# Changing an antibody Fv against the CapF C-terminal domain

The target is a bacterial protein, the capsular polysaccharide assembling protein CapF C-terminal domain-containing protein.

Target sequence: MSEKIIIEELPVTDLFLRRKRLIQERGVLALIEDGFSMRHLGYFSLKKGPDFFRGGHFHEKKIERFYIISGRLRVEFVDLETATRGEVEVREGMCVAIHPNCAHRFSAEEDGQVIEYYDSDYDPDDDKRYDFPR

Starting Fv, with each chain numbered sequentially: VH: EVQLQESGPSLVKPSQTLSLTCSVTGVSITDEQLNWIRKFPGNKFEYMGYIQSNGVYYYNPSLKSRISFTRDTSKNQFYLKLNSVTTEDTATYYCAIDKKQIWGAGTTVTVSS VL: DVVMTQSPVSLPVSLGDQASISCRSSQSPLNKKAGTTLHWFLQKPGQSPKLLIYKVSNRASGVPDRFSGSGSGTDFTFKISRVEAEDLGVYFCFQRSLTSDTFGGGTKLEIK

Computed backbone of the complex, before any changes:
Amino acid sequence: MSEKIIIEELPVTDLFLRRKRLIQERGVLALIEDGFSMRHLGYFSLKKGPDFFRGGHFHEKKIERFYIISGRLRVEFVDLETATRGEVEVREGMCVAIHPNCAHRFSAEEDGQVIEYYDSDYDPDDDKRYDFPR
Amino acid sequence: EVQLQESGPSLVKPSQTLSLTCSVTGVSITDEQLNWIRKFPGNKFEYMGYIQSNGVYYYNPSLKSRISFTRDTSKNQFYLKLNSVTTEDTATYYCAIDKKQIWGAGTTVTVSS
Amino acid sequence: DVVMTQSPVSLPVSLGDQASISCRSSQSPLNKKAGTTLHWFLQKPGQSPKLLIYKVSNRASGVPDRFSGSGSGTDFTFKISRVEAEDLGVYFCFQRSLTSDTFGGGTKLEIK
């Protein structure tokens, strides 16, 4: 079993939790991280389409983290350490962590918005191309 | 002792959906990678794919448009659905778990008018 | 996909003979981290397949030492040093690589 992709659905609750979602008539509040040493923060959107992807790469050092603001996305992956191939669906309210030596690529089943973050400075040498089959 | 048992229809008509159940005893499927494999007439095996407890799955690209796997941990079962079958889908279908490489005995499905 | 070519298709033997079965892959299933995921299974009539050898040369738990596996690159061999009646059935290899999971065509081990 691959342990390179860790998925957590943030609890929807009125309880005082450091990481949670509130879904209210006025909208959603998401407390995504608390106390995380965030050195890189990014955002991307991804439209549904047969050729629309984000990623196609892997990292040797960093754990890349994502929060799904909206939509329903598919993450294709290859664990380069076990040769395990797979896919997983991620949707609104989920946090995703992708560990090193796991090639990955996002596509959308429903148009999505995603926050991307990690706890190290950007390192252009820690971004390796991986060509997924079409 | 861990045991897997496939069940479902033995005859399915072309264009219909094939639905199979794998019932597992002796181990919880919660922590297992759950696989489907089929054997065609003539002893040719095809790996169909897997599903894991965390929602991760893999489908063989040759089947990807027609296949889905699901599971029910409360019943300790997992399921295969194969849409739009043809006579080429006639096979013995096996479920398996990766841990210790344990397979079920298989269930034979014939696709015929 | 990695194509596994298994030979012979049928292997008639007398009890006590040595048996040798070959699998050849169209490209190496070697992975830098996981090694070579090439397995050998036996399916006896009316039974589920059973794992005999994993990762080329490792015997599964409870498998007698008369069974062995070897090979590297694209060429892999499974051997039985002294065939017993309980060994009859269909043997097949399986590989997992970064690109595909595929089986060999099978070898029926049967009495002359």

All structures and binding effects below were computed rather than measured, so treat them as predictions.

## Step 1: heavy Y57L

Heavy Y57, in CDR-H2, lay against target E87 and hydrogen-bonded to it, both backbone to backbone and through the side chain. With leucine there, predicted affinity fell sharply, and the starting design remained the running best.

The variant could not be placed reliably on the target. Leucine can make the same backbone bond in principle, so the likelier problem was losing the flat aromatic ring that rested on E87.

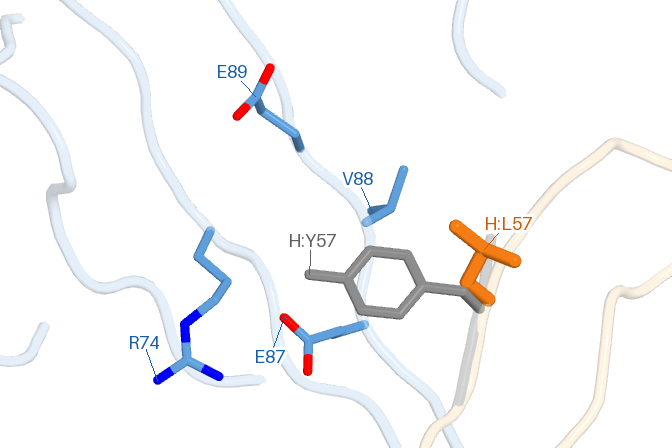
Heavy Y57L near target R74, E87, V88 and E89, with the old side chain in gray, the new one in orange and target residues in blue. Throughout, dashed lines are the polar contacts of just the one model drawn; a bond that most other predictions lack is treated as absent in the text.

## Step 2: light S100G

Light S100, in CDR-L3, only grazed target R85. The glycine variant ranked far lower and was dropped.

No dependable binding geometry emerged, which so faint a contact hardly explains. Glycine gives a backbone extra freedom, and it may have loosened the loop that presents light S97, L98 and D101 to the target.

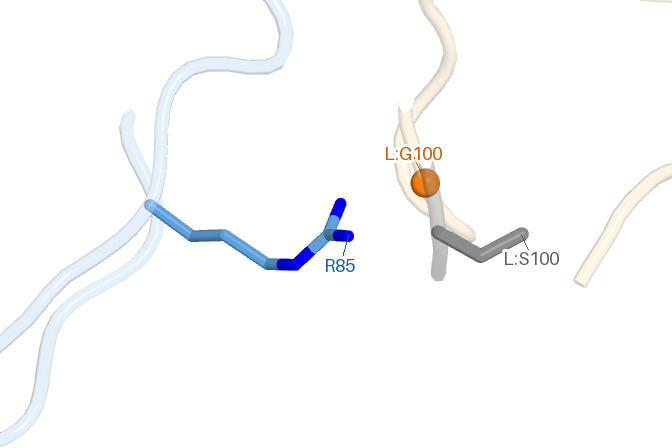
Light S100G beside target R85.

## Step 3: light P29L

Light P29, in CDR-L1, had no persistent contact with the target. Changing it to leucine increased predicted affinity, making this the running best.

Leucine made no persistent contact either, but the interface shifted nearby. Light N31 lost its hydrogen bond to the target L80 backbone, and light A34 lost its backbone bond with E81. In exchange, light K33 settled against L80, light A34 against E81 and light R96 against A83. Removing proline's backbone constraint probably let the loop find a closer fit.

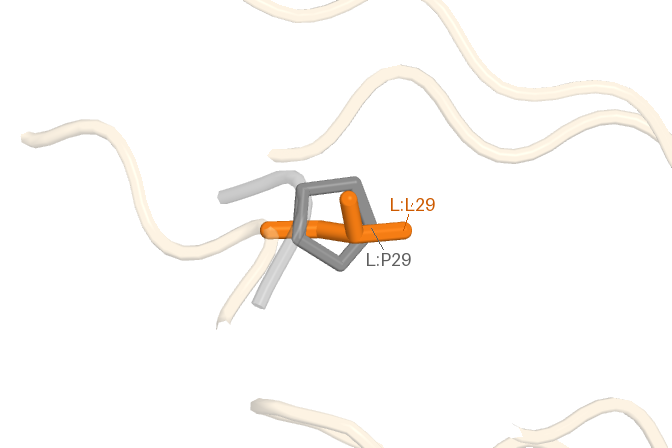
Light P29L, with no target residue near enough to be drawn.

## Step 4: light S97T

Light S97, in CDR-L3, hydrogen-bonded to target R85 through its backbone. Threonine left predicted affinity essentially unchanged, so serine stayed.

The bond survived. Since it came from the main chain, a similarly small side chain could presumably preserve it without adding anything useful.

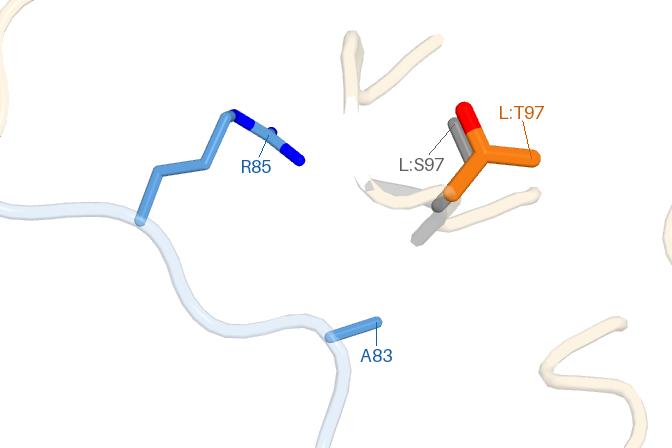
Light S97T with target A83 and R85.

## Step 5: heavy Y58R

Heavy Y58, in CDR-H2, rested against target R85. Arginine brought a large decrease in predicted affinity and was not kept.

The modelled complex became uncertain. An aromatic ring is a good partner for an arginine side chain, and this change probably replaced that pairing with repulsion between positive charges.

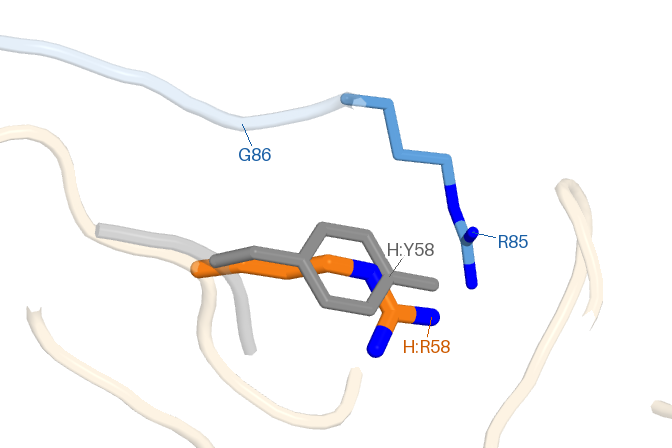
Heavy Y58R with target R85 and G86.

## Step 6: light T37Q

Light T37, in CDR-L1, did not consistently reach the target. The glutamine variant ranked higher and became the running best, carrying light P29L with it.

Light Q37 formed a hydrogen bond to the backbone of target T82. The longer side chain apparently spanned a gap that threonine could not, although the benefit could have come from its reach as much as from the bond.

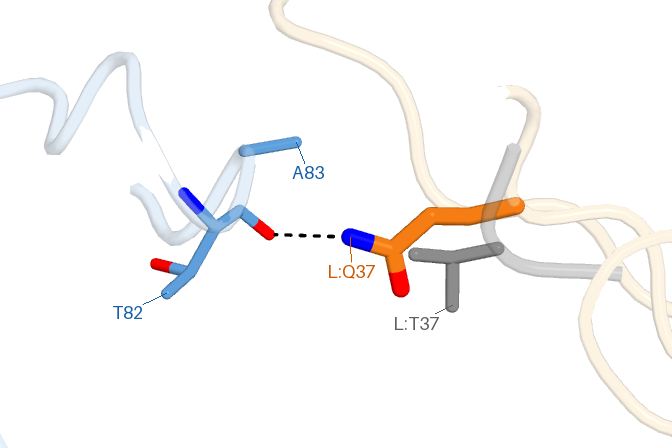
Light T37Q next to target T82 and A83.

## Step 7: light S97T with Q37 in place

Light S97 still bonded to target R85 through its backbone when threonine was tried on the updated design. The ranking was about level, and the running best kept serine.

Threonine again preserved the bond, suggesting that its extra methyl group mattered little in either background.

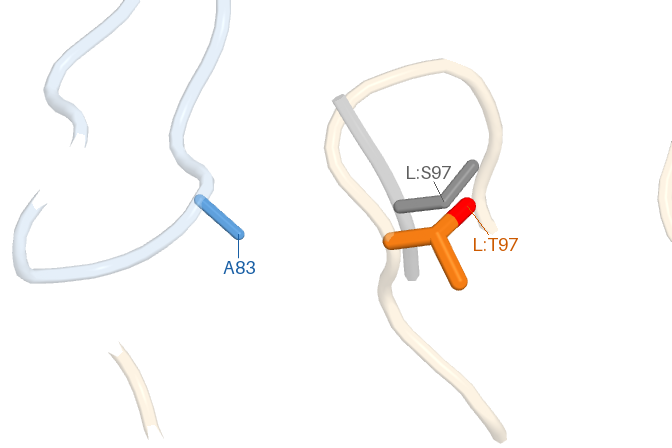
Light S97T near target A83.

## Step 8: heavy V56D

Heavy V56, in CDR-H2, sat against target F77 and V88. Predicted affinity decreased steeply with aspartate, and the change was discarded.

There was no trustworthy placement for this variant. F77 and V88 form a hydrophobic patch, where a carboxylate would likely have to shed water without gaining a polar partner.

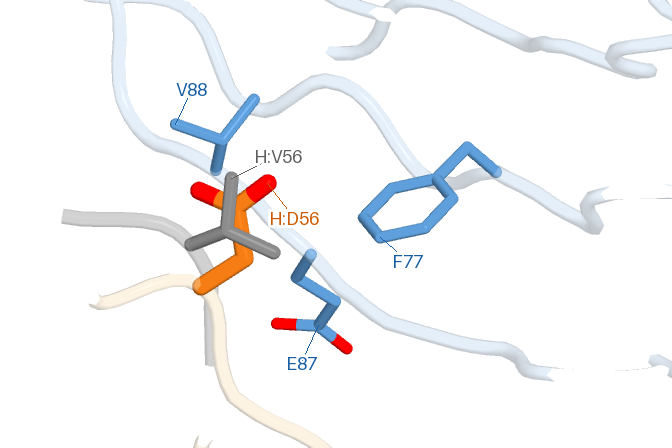
Heavy V56D with target F77, E87 and V88.

## Step 9: light S100D

In the running best, the backbone of light S100 now hydrogen-bonded to target R85. Aspartate made no real difference to the ranking and was not carried forward.

Light D100 only brushed R85 and formed no salt bridge, so a nearby opposite charge was not enough. Given the glycine result, this position may matter more for loop shape than for any particular contact.

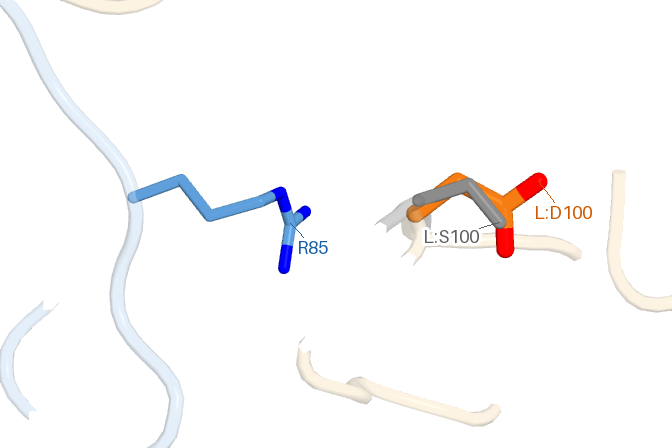
Light S100D beside target R85.

## Step 10: light K33F

Light K33, in CDR-L1, leaned on target L80. With phenylalanine the design ranked much lower, so lysine stayed.

The ring touched both L80 and E81, while heavy N54 lost its contact with target M1. The added local contact was evidently no compensation. Lysine's positive charge may suit the neighbourhood of acidic E81, or a rigid ring may have nudged the whole Fv out of position.

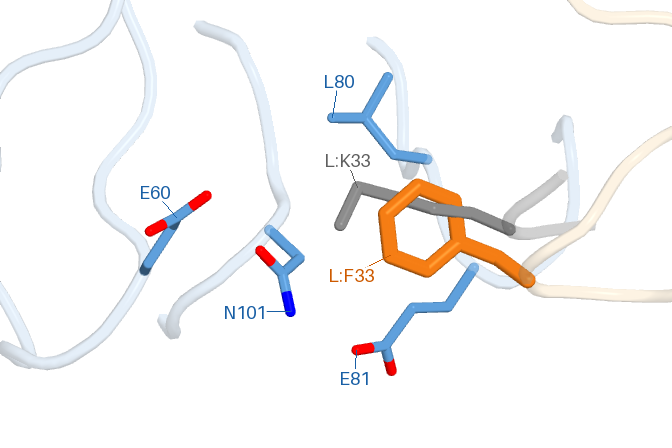
Light K33F among target E60, L80, E81 and N101.

## Step 11: light S97Y

Light S97, with its backbone bond to target R85, was next changed to tyrosine. A large drop in predicted affinity followed, and the running best stood.

This design had no convincing docked arrangement. Because threonine was tolerated, size is the likely cause: the ring may not have fitted where the main chain approached the target so closely.

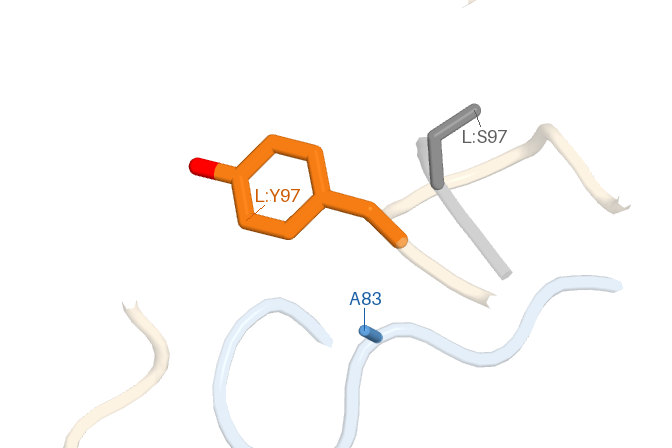
Light S97Y near target A83.

## Step 12: light K33Y

Light K33, still against target L80, was also changed to tyrosine. Predicted affinity decreased, though less severely than with phenylalanine, and the change was set aside.

Tyrosine contacted L80, E81 and N101, and light L98 picked up target V78, but heavy N54 again lost M1. The hydroxyl may have made the ring more acceptable in these polar surroundings. Still, both aromatics did worse than lysine, which points to a preference for its charge or flexibility.

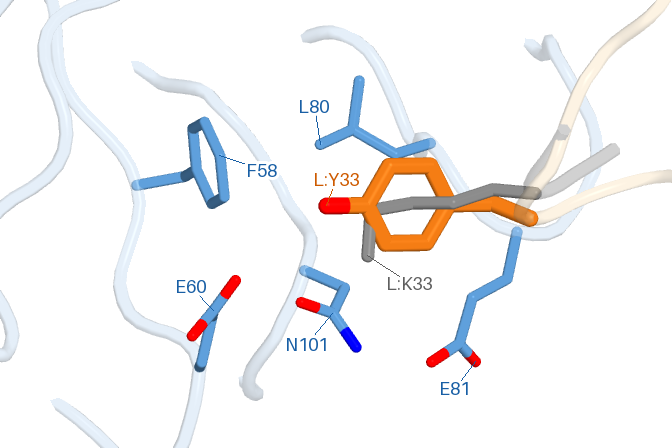
Light K33Y among target F58, E60, L80, E81 and N101.

## Step 13: heavy E32M

Heavy E32, in CDR-H1, had no lasting contact with the target. The methionine variant ranked about the same and was not adopted.

Methionine did not engage the target either, which probably explains why removing a charge here had so little effect.

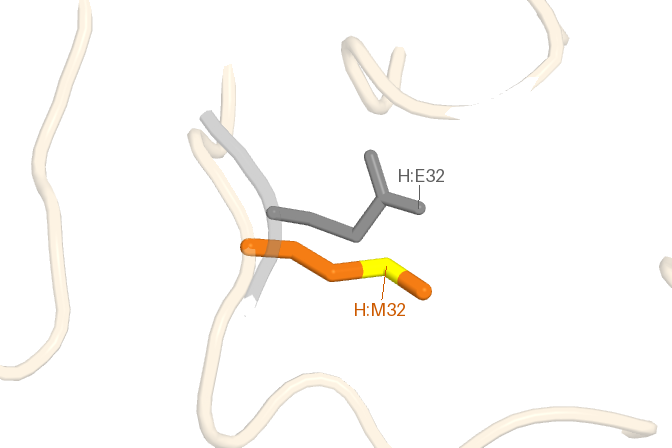
Heavy E32M, with no target residue close enough to appear.

## Step 14: heavy Y57F

Heavy Y57 still lay on target E87, with both backbone and side-chain hydrogen bonds. Phenylalanine increased predicted affinity and joined light P29L and T37Q in the running best.

The backbone pairing and ring contact remained, and only the side-chain bond disappeared. Alongside the leucine result, this suggests that the ring was what counted. The hydroxyl's bond may not have repaid the cost of separating it and the glutamate from water.

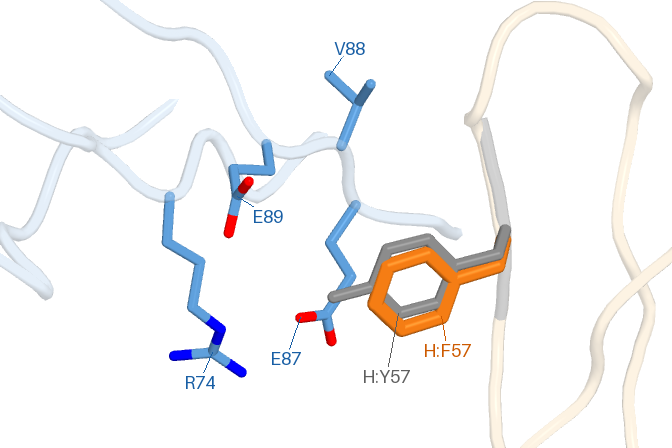
Heavy Y57F near target R74, E87, V88 and E89.

## Step 15: light L98Q

Light L98, in CDR-L3, nestled against target L80 and A83. Glutamine sent the design far down the ranking, and leucine was retained.

The complex could no longer be modelled with confidence. Glutamine is similar in size, so its polar amide was probably the trouble against these nonpolar side chains.

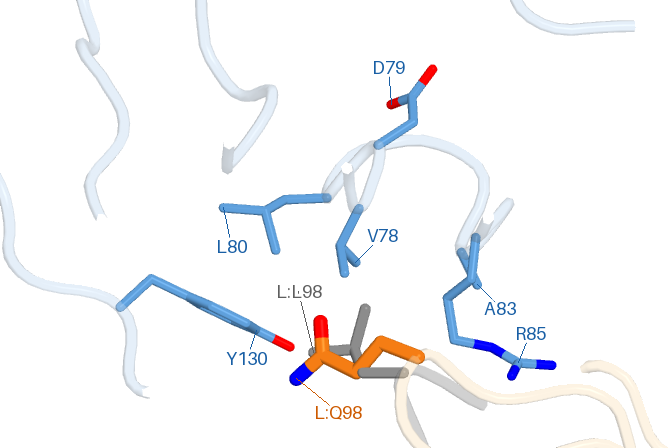
Light L98Q surrounded by target V78, D79, L80, A83, R85 and Y130.

## Step 16: light Q37M

Light Q37 hydrogen-bonded to the backbone of target T82. Predicted affinity held roughly steady with methionine, so glutamine stayed.

Methionine only skimmed T82, and the salt bridge between heavy K64 and target E87 was also lost. The contacts do not explain the level outcome, but it suggests that a long side chain mattered more here than the hydrogen bond itself.

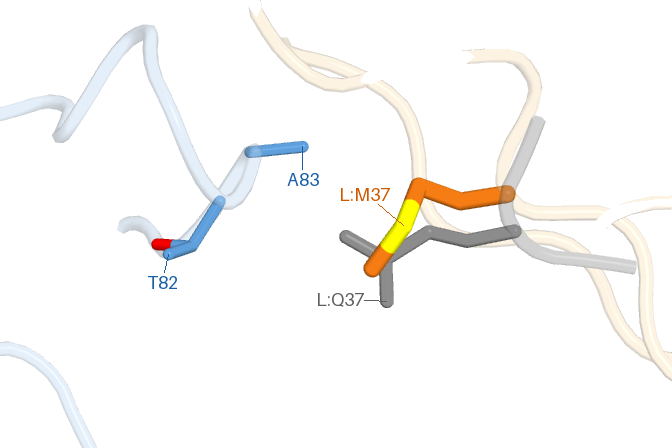
Light Q37M next to target T82 and A83.

## The final design and what the target wants

The overall best combined light P29L, light T37Q and heavy Y57F. It ranked far higher than the start, and its interface was predicted with confidence.

Final Fv: VH: EVQLQESGPSLVKPSQTLSLTCSVTGVSITDEQLNWIRKFPGNKFEYMGYIQSNGVFYYNPSLKSRISFTRDTSKNQFYLKLNSVTTEDTATYYCAIDKKQIWGAGTTVTVSS VL: DVVMTQSPVSLPVSLGDQASISCRSSQSLLNKKAGTQLHWFLQKPGQSPKLLIYKVSNRASGVPDRFSGSGSGTDFTFKISRVEAEDLGVYFCFQRSLTSDTFGGGTKLEIK

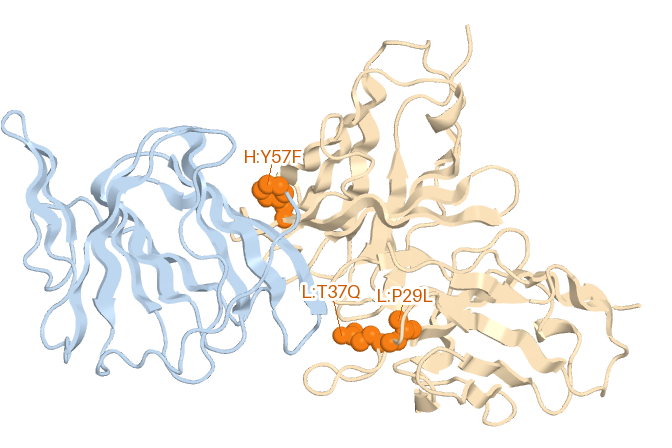
The final complex, with the target in pale blue, the Fv in pale orange and the changed side chains as orange spheres.

The predictions favor a binder that follows the target from F77 to V88. On the heavy chain, they favor a hydrophobic residue at 56 against F77 and V88, an aromatic at 57 against E87 (phenylalanine did best), and tyrosine at 58 against R85 and G86. On the light chain, they favor leucine at 98 against L80 and A83, a small residue at 97 and lysine at 33. Leucine is preferred to proline at light 29, and a long side chain at light 37 can reach toward T82.

Other modelled contacts were never varied directly. Heavy Y50 lay on T84 and bonded to the R85 backbone, heavy Q52 touched M1, and heavy K64 and light D101 formed salt bridges with E87 and R85, respectively.

The predictions argue against charged or polar groups on the hydrophobic patches, a positive charge at heavy 58, losing the ring at heavy 57, aromatics at light 33 or 97, and glycine at light 100.